Researcher: The target is an endonuclease protein from the Rhizobium/Agrobacterium group.

Target sequence: MTGFVYMMSDKPRGVIYTGVTSDLHGRIWEHRNEIHKGFTQKYRAKNLVWFENHPNIVLAIQREKSLKRYMREWKIKLIEELNPTWIDLYERIDEIENVYRPHPNTREWNDYN

Starting minibinder sequence: PTYEEILERLRRLARIALERAPGDEKVREAYELVQSAEADAPSLLEAIMALAAVISDDLEDDDDMKDSIIDIIIDVLRAAR

Backbone model:
Amino acid sequence: MTGFVYMMSDKPRGVIYTGVTSDLHGRIWEHRNEIHKGFTQKYRAKNLVWFENHPNIVLAIQREKSLKRYMREWKIKLIEELNPTWIDLYERIDEIENVYRPHPNTREWNDYN
Amino acid sequence: PTYEEILERLRRLARIALERAPGDEKVREAYELVQSAEADAPSLLEAIMALAAVISDDLEDDDDMKDSIIDIIIDVLRAAR
């Protein structure tokens, strides 16, 4: 039921790929091992530089849609607030908690909290 | 919309998912859960979460299916009020 929004990159302030998954460990493993052709494989964006915990996958999907419309500078701000040096967070997924707290005016989604 | 109308829409979305990945076991499992779902909020929400997971994990960044699953869950929440 838990969902994750995440960002991949190849280097500090490099390319940024935004994705969503119900299984962060498994999905990032796939990106790191180039199992699927696409943006992360093409640009070798194998570093998990940012992620956000959501109570369910549909909330994560909604957040991902919003983040995909962000200007690059705003995505960089989100990354650097959590991860100023853009290190690969893959081995630290279980040590980091970056819980998204929706704005109080998004009442439809609060029923899942 | 009624819970039955929402379930019909959810079933149409699940059929599209299966057509796009007919050999994918997780997509087939989500499809079967949607097929067995009942027209009530708890059953619909469980089925929606399963289908949303495969849309995100197994069907590659398909924005139209993501938009559809969001619309469906909003309809369930409104119907439950």
């Amino acid at each position: 039921m838990t969902g994750f929004v995440y960002m991949m990159s190849d280097k500090p302030r490099g390319v940024i790929y935004t994705g969503v998954t119900s299984d962060l460990h498994g999905r990032i493993w796939e990106h790191r091992n180039e199992i699927h052709k696409g943006f992360t494989q093409k640009y070798r964006a194998k570093n998990l530089v940012w992620f956000e915990n959501h109570p369910n996958i549909v909330l994560a999907i909604q957040r991902e849609k919003s983040l995909k419309r962000y200007m690059r500078e705003w995505k960089i701000k989100l990354i650097e607030e959590l991860n100023p040096t853009w290190i690969d967070l893959y081995e630290r997924i279980d040590e980091i908690e970056n819980v998204y707290r929706p704005h109080p005016n998004t009442r439809e989604w609060n029923d899942y909290n | 919309p009624t819970y039955e109308e929402i379930l019909e829409r959810l079933r149409r979305l699940a059929r599209i998912a299966l057509e796009r990945a007919p050999g994918d076991e997780k997509v087939r499992e989500a499809y079967e859960l949607v097929q067995s779902a009942e027209a009530d909020a708890p059953s619909l929400l469980e089925a929606i979460m399963a289908l949303a997971a495969v849309i995100s994990d197994d069907l590659e960044d398909d924005d139209d299916m993501k938009d559809s699953i969001i619309d469906i869950i909003i309809d369930v929440l409104r119907a439950a009020r």

Modeller: All structures and binding outcomes here are computed predictions, not laboratory measurements.

Researcher: Does the binder's D58E variant represent an improvement in binding to the target?

Modeller: Yes, a predicted improvement. On binder helix 3, D58 has no lasting contact with the target, while E58 just reaches target R27. The longer side chain may bring its negative charge nearer that arginine, though so faint a contact is a thin explanation. This variant becomes the current lead.

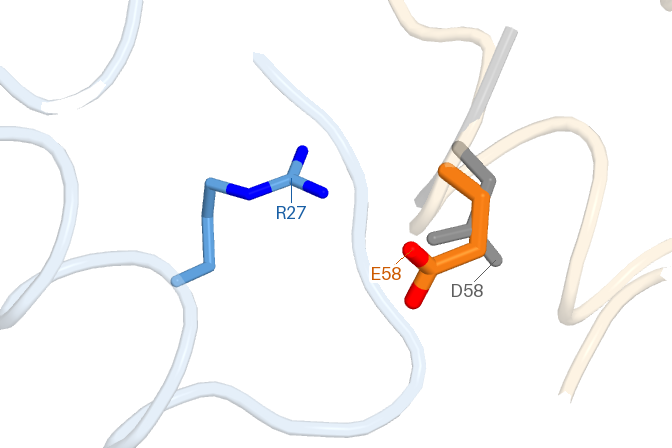
Binder D58E beside target R27, with the old side chain gray, the new one orange and the target's residues blue. The close-ups each come from a single predicted structure, whose polar contacts are dashed; a bond that most other predictions lack is treated as absent in the text.

Researcher: So if I add S56A, does binding go down?

Modeller: No, predicted binding goes up sharply. Both side chains sit on helix 3 against target V20 and I57, although the serine's backbone hydrogen bond to target R27 is not seen in this variant. Alanine probably suits that hydrophobic patch because it has no hydroxyl to strip of water. S56A joins D58E in the current lead.

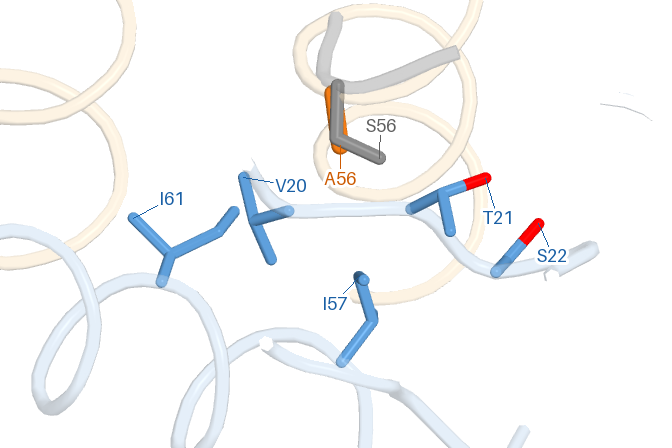
Binder S56A with target V20, T21, S22, I57 and I61.

Researcher: Can you tell me whether D57N weakens or strengthens the binder's grip?

Modeller: It weakens the predicted grip. Binder D57, on helix 3, hydrogen bonds to target T21 and S22, including the S22 backbone, and its own backbone bonds to target R27. Asparagine keeps those bonds but loses the packing against S22. A charged carboxylate may also accept hydrogen bonds more strongly than a neutral amide. D57 stays.

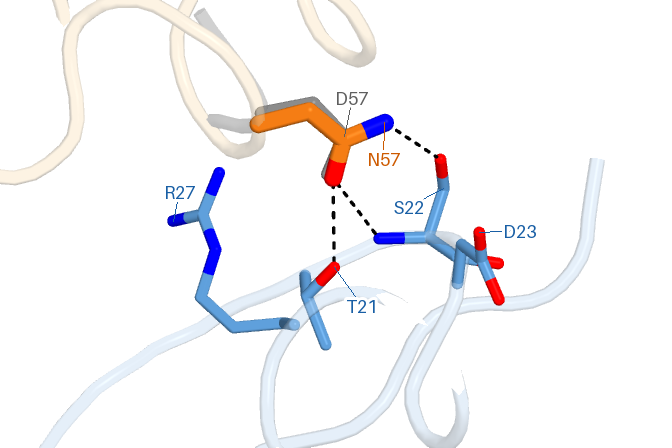
Binder D57N with target T21, S22, D23 and R27.

Researcher: Does the R81H variant weaken or strengthen association with the target?

Modeller: It does neither in the prediction. Position 81 is the binder's last residue, and neither arginine nor histidine holds a contact with the target from there. The current lead keeps R81.

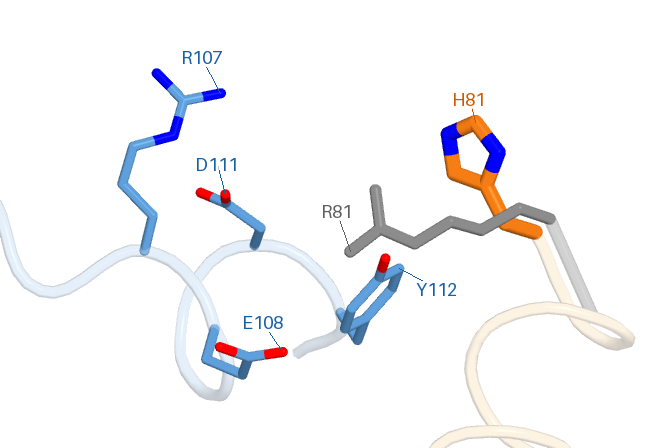
Binder R81H with target R107, E108, D111 and Y112.

Researcher: Is L77N an improvement in binding?

Modeller: No, predicted binding is neither better nor worse. L77 on binder helix 4 rests against target Y112, and asparagine does the same. That contact apparently does not require a hydrophobic side chain. The substitution is not carried forward.

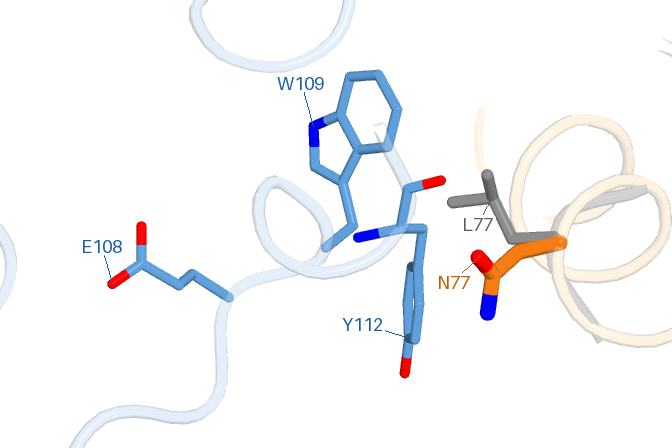
Binder L77N with target E108, W109 and Y112.

Researcher: If I introduce K66H, does binding go down?

Modeller: Yes, predicted binding drops steeply. K66 on binder helix 4 lies against target I61 and forms a salt bridge with target E64, despite the like charge of target K68 nearby. The histidine variant cannot be placed reliably, so its contacts are unknown. Being shorter and mostly neutral, histidine is probably a poor replacement in that bridge. K66 stays.

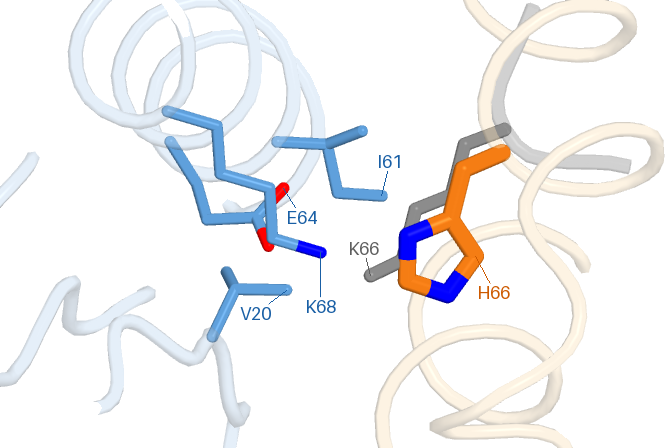
Binder K66H with target V20, I61, E64 and K68.

Researcher: Would M49R/E60D/D67E loosen or tighten the grip?

Modeller: It loosens the modelled grip greatly. M49 on binder helix 3 packs against target N56 and V58, whereas arginine only grazes target M1, N56 and I57. In the binder's loop, E60D retains a salt bridge to target R27 but loses a hydrogen bond to target Y17. On helix 4, D67E preserves the bridge to target K65. The lost packing and the lost bond could both matter, but their effects cannot be separated here. None of these substitutions is kept.

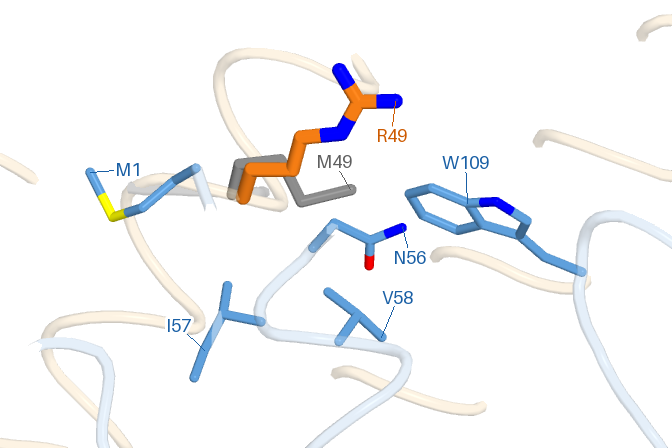
Binder M49R with target M1, N56, I57, V58 and W109.

Researcher: Does the K66F variant weaken or strengthen the association?

Modeller: It weakens the predicted association by a wide margin. Phenylalanine still contacts target I61 and adds target V20, but the salt bridge to target E64 disappears, as does the backbone hydrogen bond from binder D57 to target R27. Extra hydrophobic contact seems unable to repay those polar losses. The current lead is unchanged.

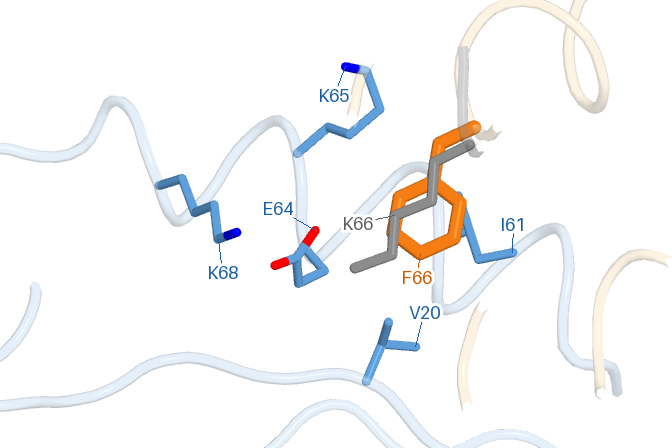
Binder K66F with target V20, I61, E64, K65 and K68.

Researcher: Does A53W represent an improvement?

Modeller: No, a large predicted regression. A53 on binder helix 3 sits against target M1. Tryptophan instead meets target G3, T21, S22 and I57, and the binder shifts. Binder M49 moves from target N56 and V58 to M1 and I57, binder A56 leaves target V20, and binder E60 gains a backbone hydrogen bond to target K68. The bulky ring probably pushes the helix out of its close fit. A53 stays.

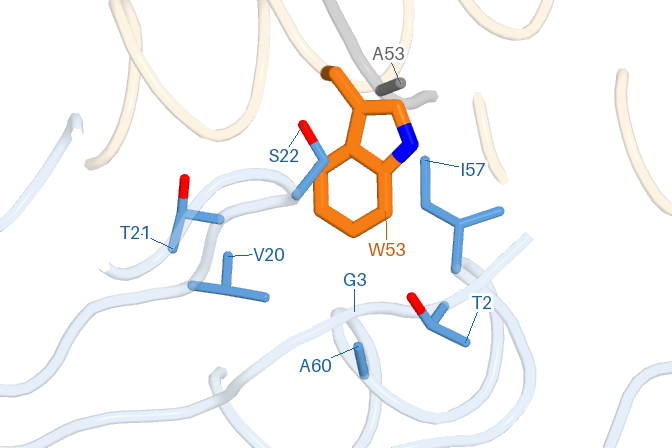
Binder A53W with target G3, V20, T21, S22 and I57 among the surrounding residues.

Researcher: So if I introduce D57T, does binding fall?

Modeller: Yes, it is predicted to fall a long way. Threonine leans on target R27, but gives up the aspartate's hydrogen bonds to target T21 and S22 and the backbone bond to R27. A new salt bridge between binder K26 and target E30 does not make up the difference. Asparagine preserves those bonds and costs less, which suggests that the network itself matters. D57 is retained.

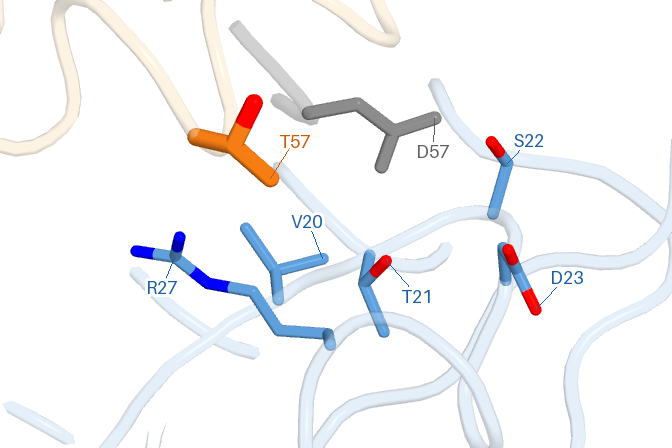
Binder D57T with target V20, T21, S22, D23 and R27.

Researcher: Can you say whether K66L weakens or strengthens the grip?

Modeller: It weakens the computed grip severely. Leucine maintains contact with target I61 but cannot pair with target E64. Binder A56 also loses target I57, and binder D57 loses its backbone bond to target R27. Elsewhere, binder E60 gains packing and a hydrogen bond with target H36, and binder D61 bonds to the target V20 backbone. As with phenylalanine, covering I61 without a positive charge appears insufficient, and lysine stays.

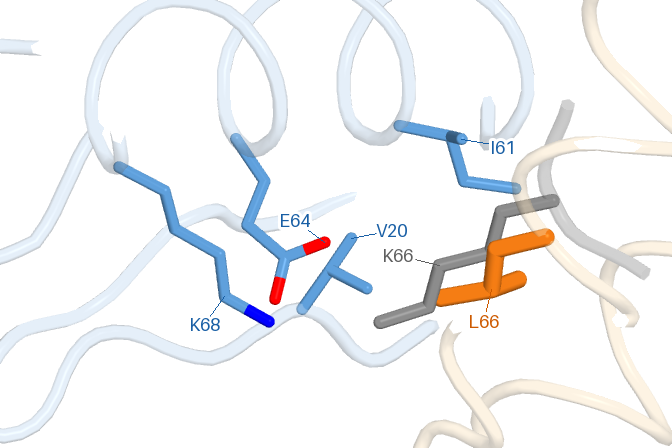
Binder K66L with target V20, I61, E64 and K68.

Researcher: Does the I16T/E60P/I74D variant weaken or strengthen association?

Modeller: It strengthens the predicted association. Position 16 on binder helix 1 has no persistent target contact with either residue. In the loop, E60P exchanges a hydrogen bond to target Y17 and a salt bridge to target R27 for packing against target R27 and K37. On helix 4, I74 has no stable contact in the current lead, while aspartate brushes target Q62. Proline might help by stiffening the loop, but no variant isolates its contribution. All three substitutions enter the current lead.

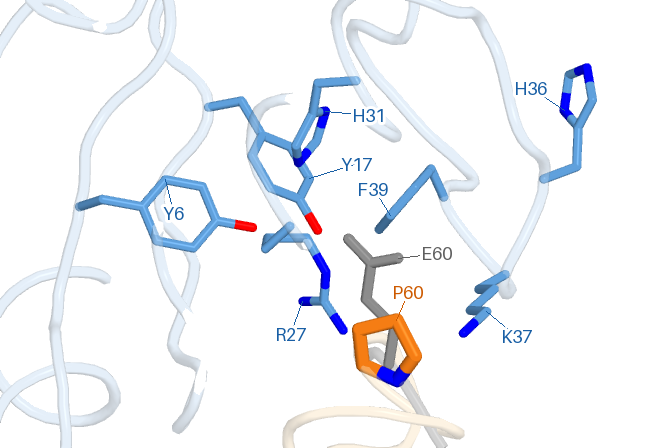
Binder E60P with target Y6, Y17, R27, H31, H36, K37 and F39.

Researcher: Is the A52L variant an improvement?

Modeller: No, a major regression in predicted binding. A52 on binder helix 3 lightly touches target I57, V58 and I61. With leucine, no dependable arrangement of the complex emerges. Those neighbours are hydrophobic, but the space between them and the helix may fit little more than a methyl group. A52 stays.

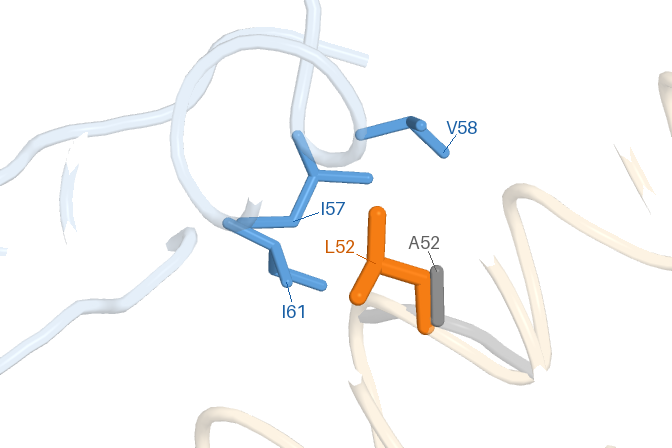
Binder A52L, overlaid on the earlier design's pose, with target I57, V58 and I61.

Researcher: If I make M49D, does binding go down?

Modeller: Yes, it drops in the prediction. Methionine's packing against target N56 and V58 gives way to contact with target M1 and a hydrogen bond to its backbone. Binder P60 also comes off target R27. A flexible, nonpolar side chain probably covers V58 better than a short, charged one. The current lead keeps M49.

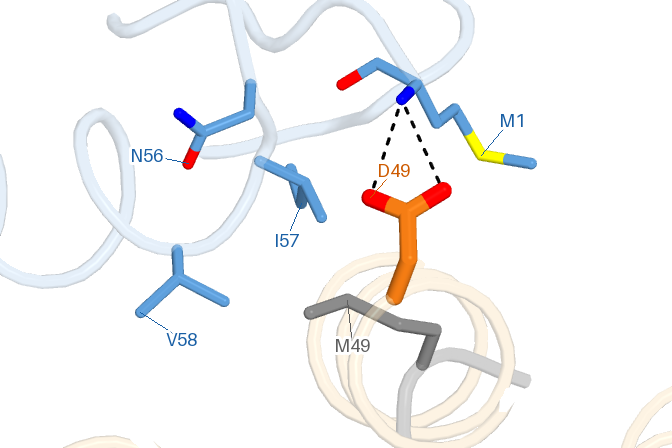
Binder M49D with target M1, N56, I57 and V58.

Researcher: Would K66R weaken or strengthen the grip?

Modeller: It weakens the modelled grip. Arginine keeps the contact with target I61 and the salt bridge to target E64, adds packing against E64, and remains near target K68. Retaining the bridge may be why the penalty is milder than for histidine, phenylalanine or leucine. The contacts do not explain why arginine trails lysine. K66 stays.

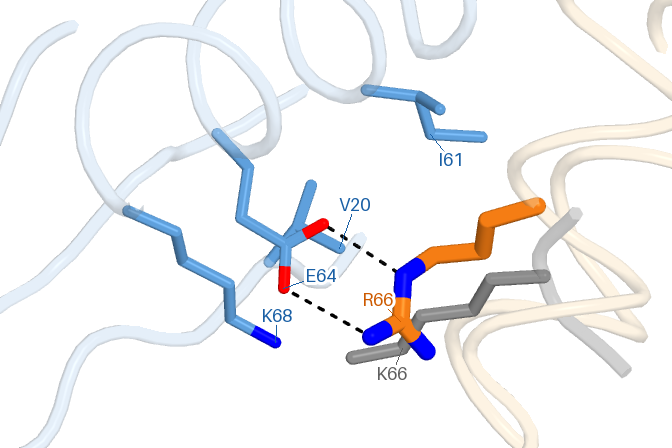
Binder K66R with target V20, I61, E64 and K68.

Researcher: Does A52F weaken or strengthen the association?

Modeller: It weakens the predicted association greatly. Where alanine fits beside target I57, V58 and I61, phenylalanine leaves the binder without a trustworthy placement, so there are no new contacts to interpret. Together with leucine, this suggests too little room for a large side chain. The substitution is set aside.

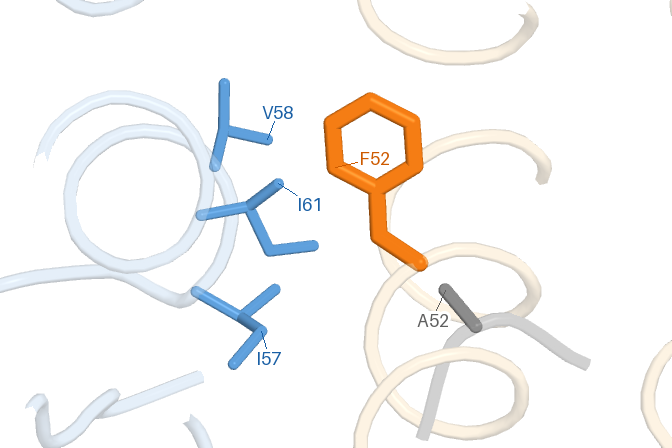
Binder A52F with target I57, V58 and I61.

Researcher: Does the E58R variant represent an improvement?

Modeller: No, predicted binding is about the same. In the current lead, binder E58 forms a salt bridge with target K37, while arginine finds no regular partner. That bridge seems dispensable in this setting, since even reversing the charge has little effect. E58 is retained.

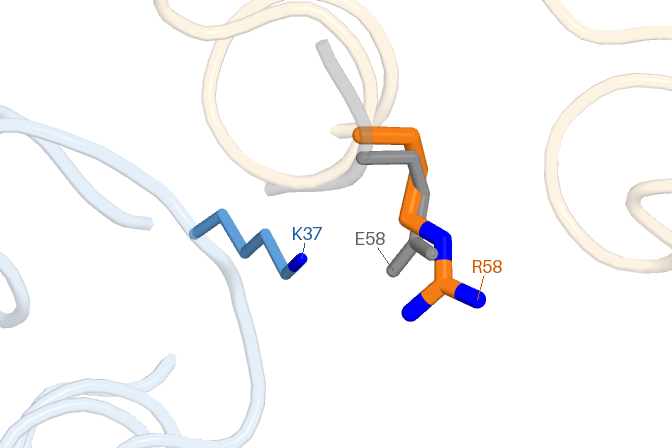
Binder E58R with target K37.

Researcher: Which design is best overall?

Modeller: The one carrying I16T/S56A/D58E/E60P/I74D. It is predicted to bind far better than the starting design, and its interface is modelled with confidence.

Final sequence: PTYEEILERLRRLARTALERAPGDEKVREAYELVQSAEADAPSLLEAIMALAAVIADELPDDDDMKDSIIDIIDDVLRAAR

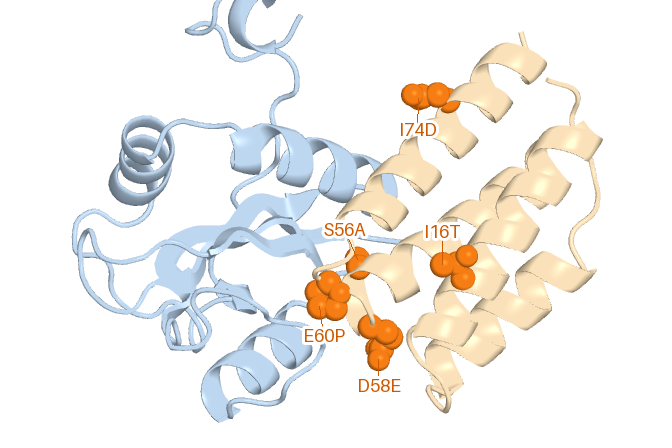
The whole final complex, with the target pale blue, the binder pale orange and the side chains that differ from the start as orange spheres.

Researcher: What does this target want from a binder?

Modeller: The predictions favor a close fit of binder helices 3 and 4 against the hydrophobic surface of target V20, I57, V58 and I61. On helix 3, that means small alanines at 52, 53 and 56, with methionine at 49 reaching target N56 and V58. On helix 4, I70 covers target I61 and Q62, and I73 covers target V58, though no variant tests either isoleucine.

They also favor specific polar partners: aspartate at binder 57 for target T21 and S22, and lysine at binder 66 to lie along target I61 and pair with target E64. Even asparagine at 57 or arginine at 66 lowers predicted binding. Binder D63 and D67 add salt bridges to target K68 and K65, respectively, but their individual worth is unknown. Proline at binder 60 is favored as part of I16T/E60P/I74D, and glutamate is preferred to aspartate at 58, while E58R, L77N and R81H make little difference.

On the binder, the predictions argue against bulk at 52 or 53, serine at 56, aspartate at 49, and above all at the polar sites, substitutions that break the hydrogen bonds at 57 or remove the positive charge at 66.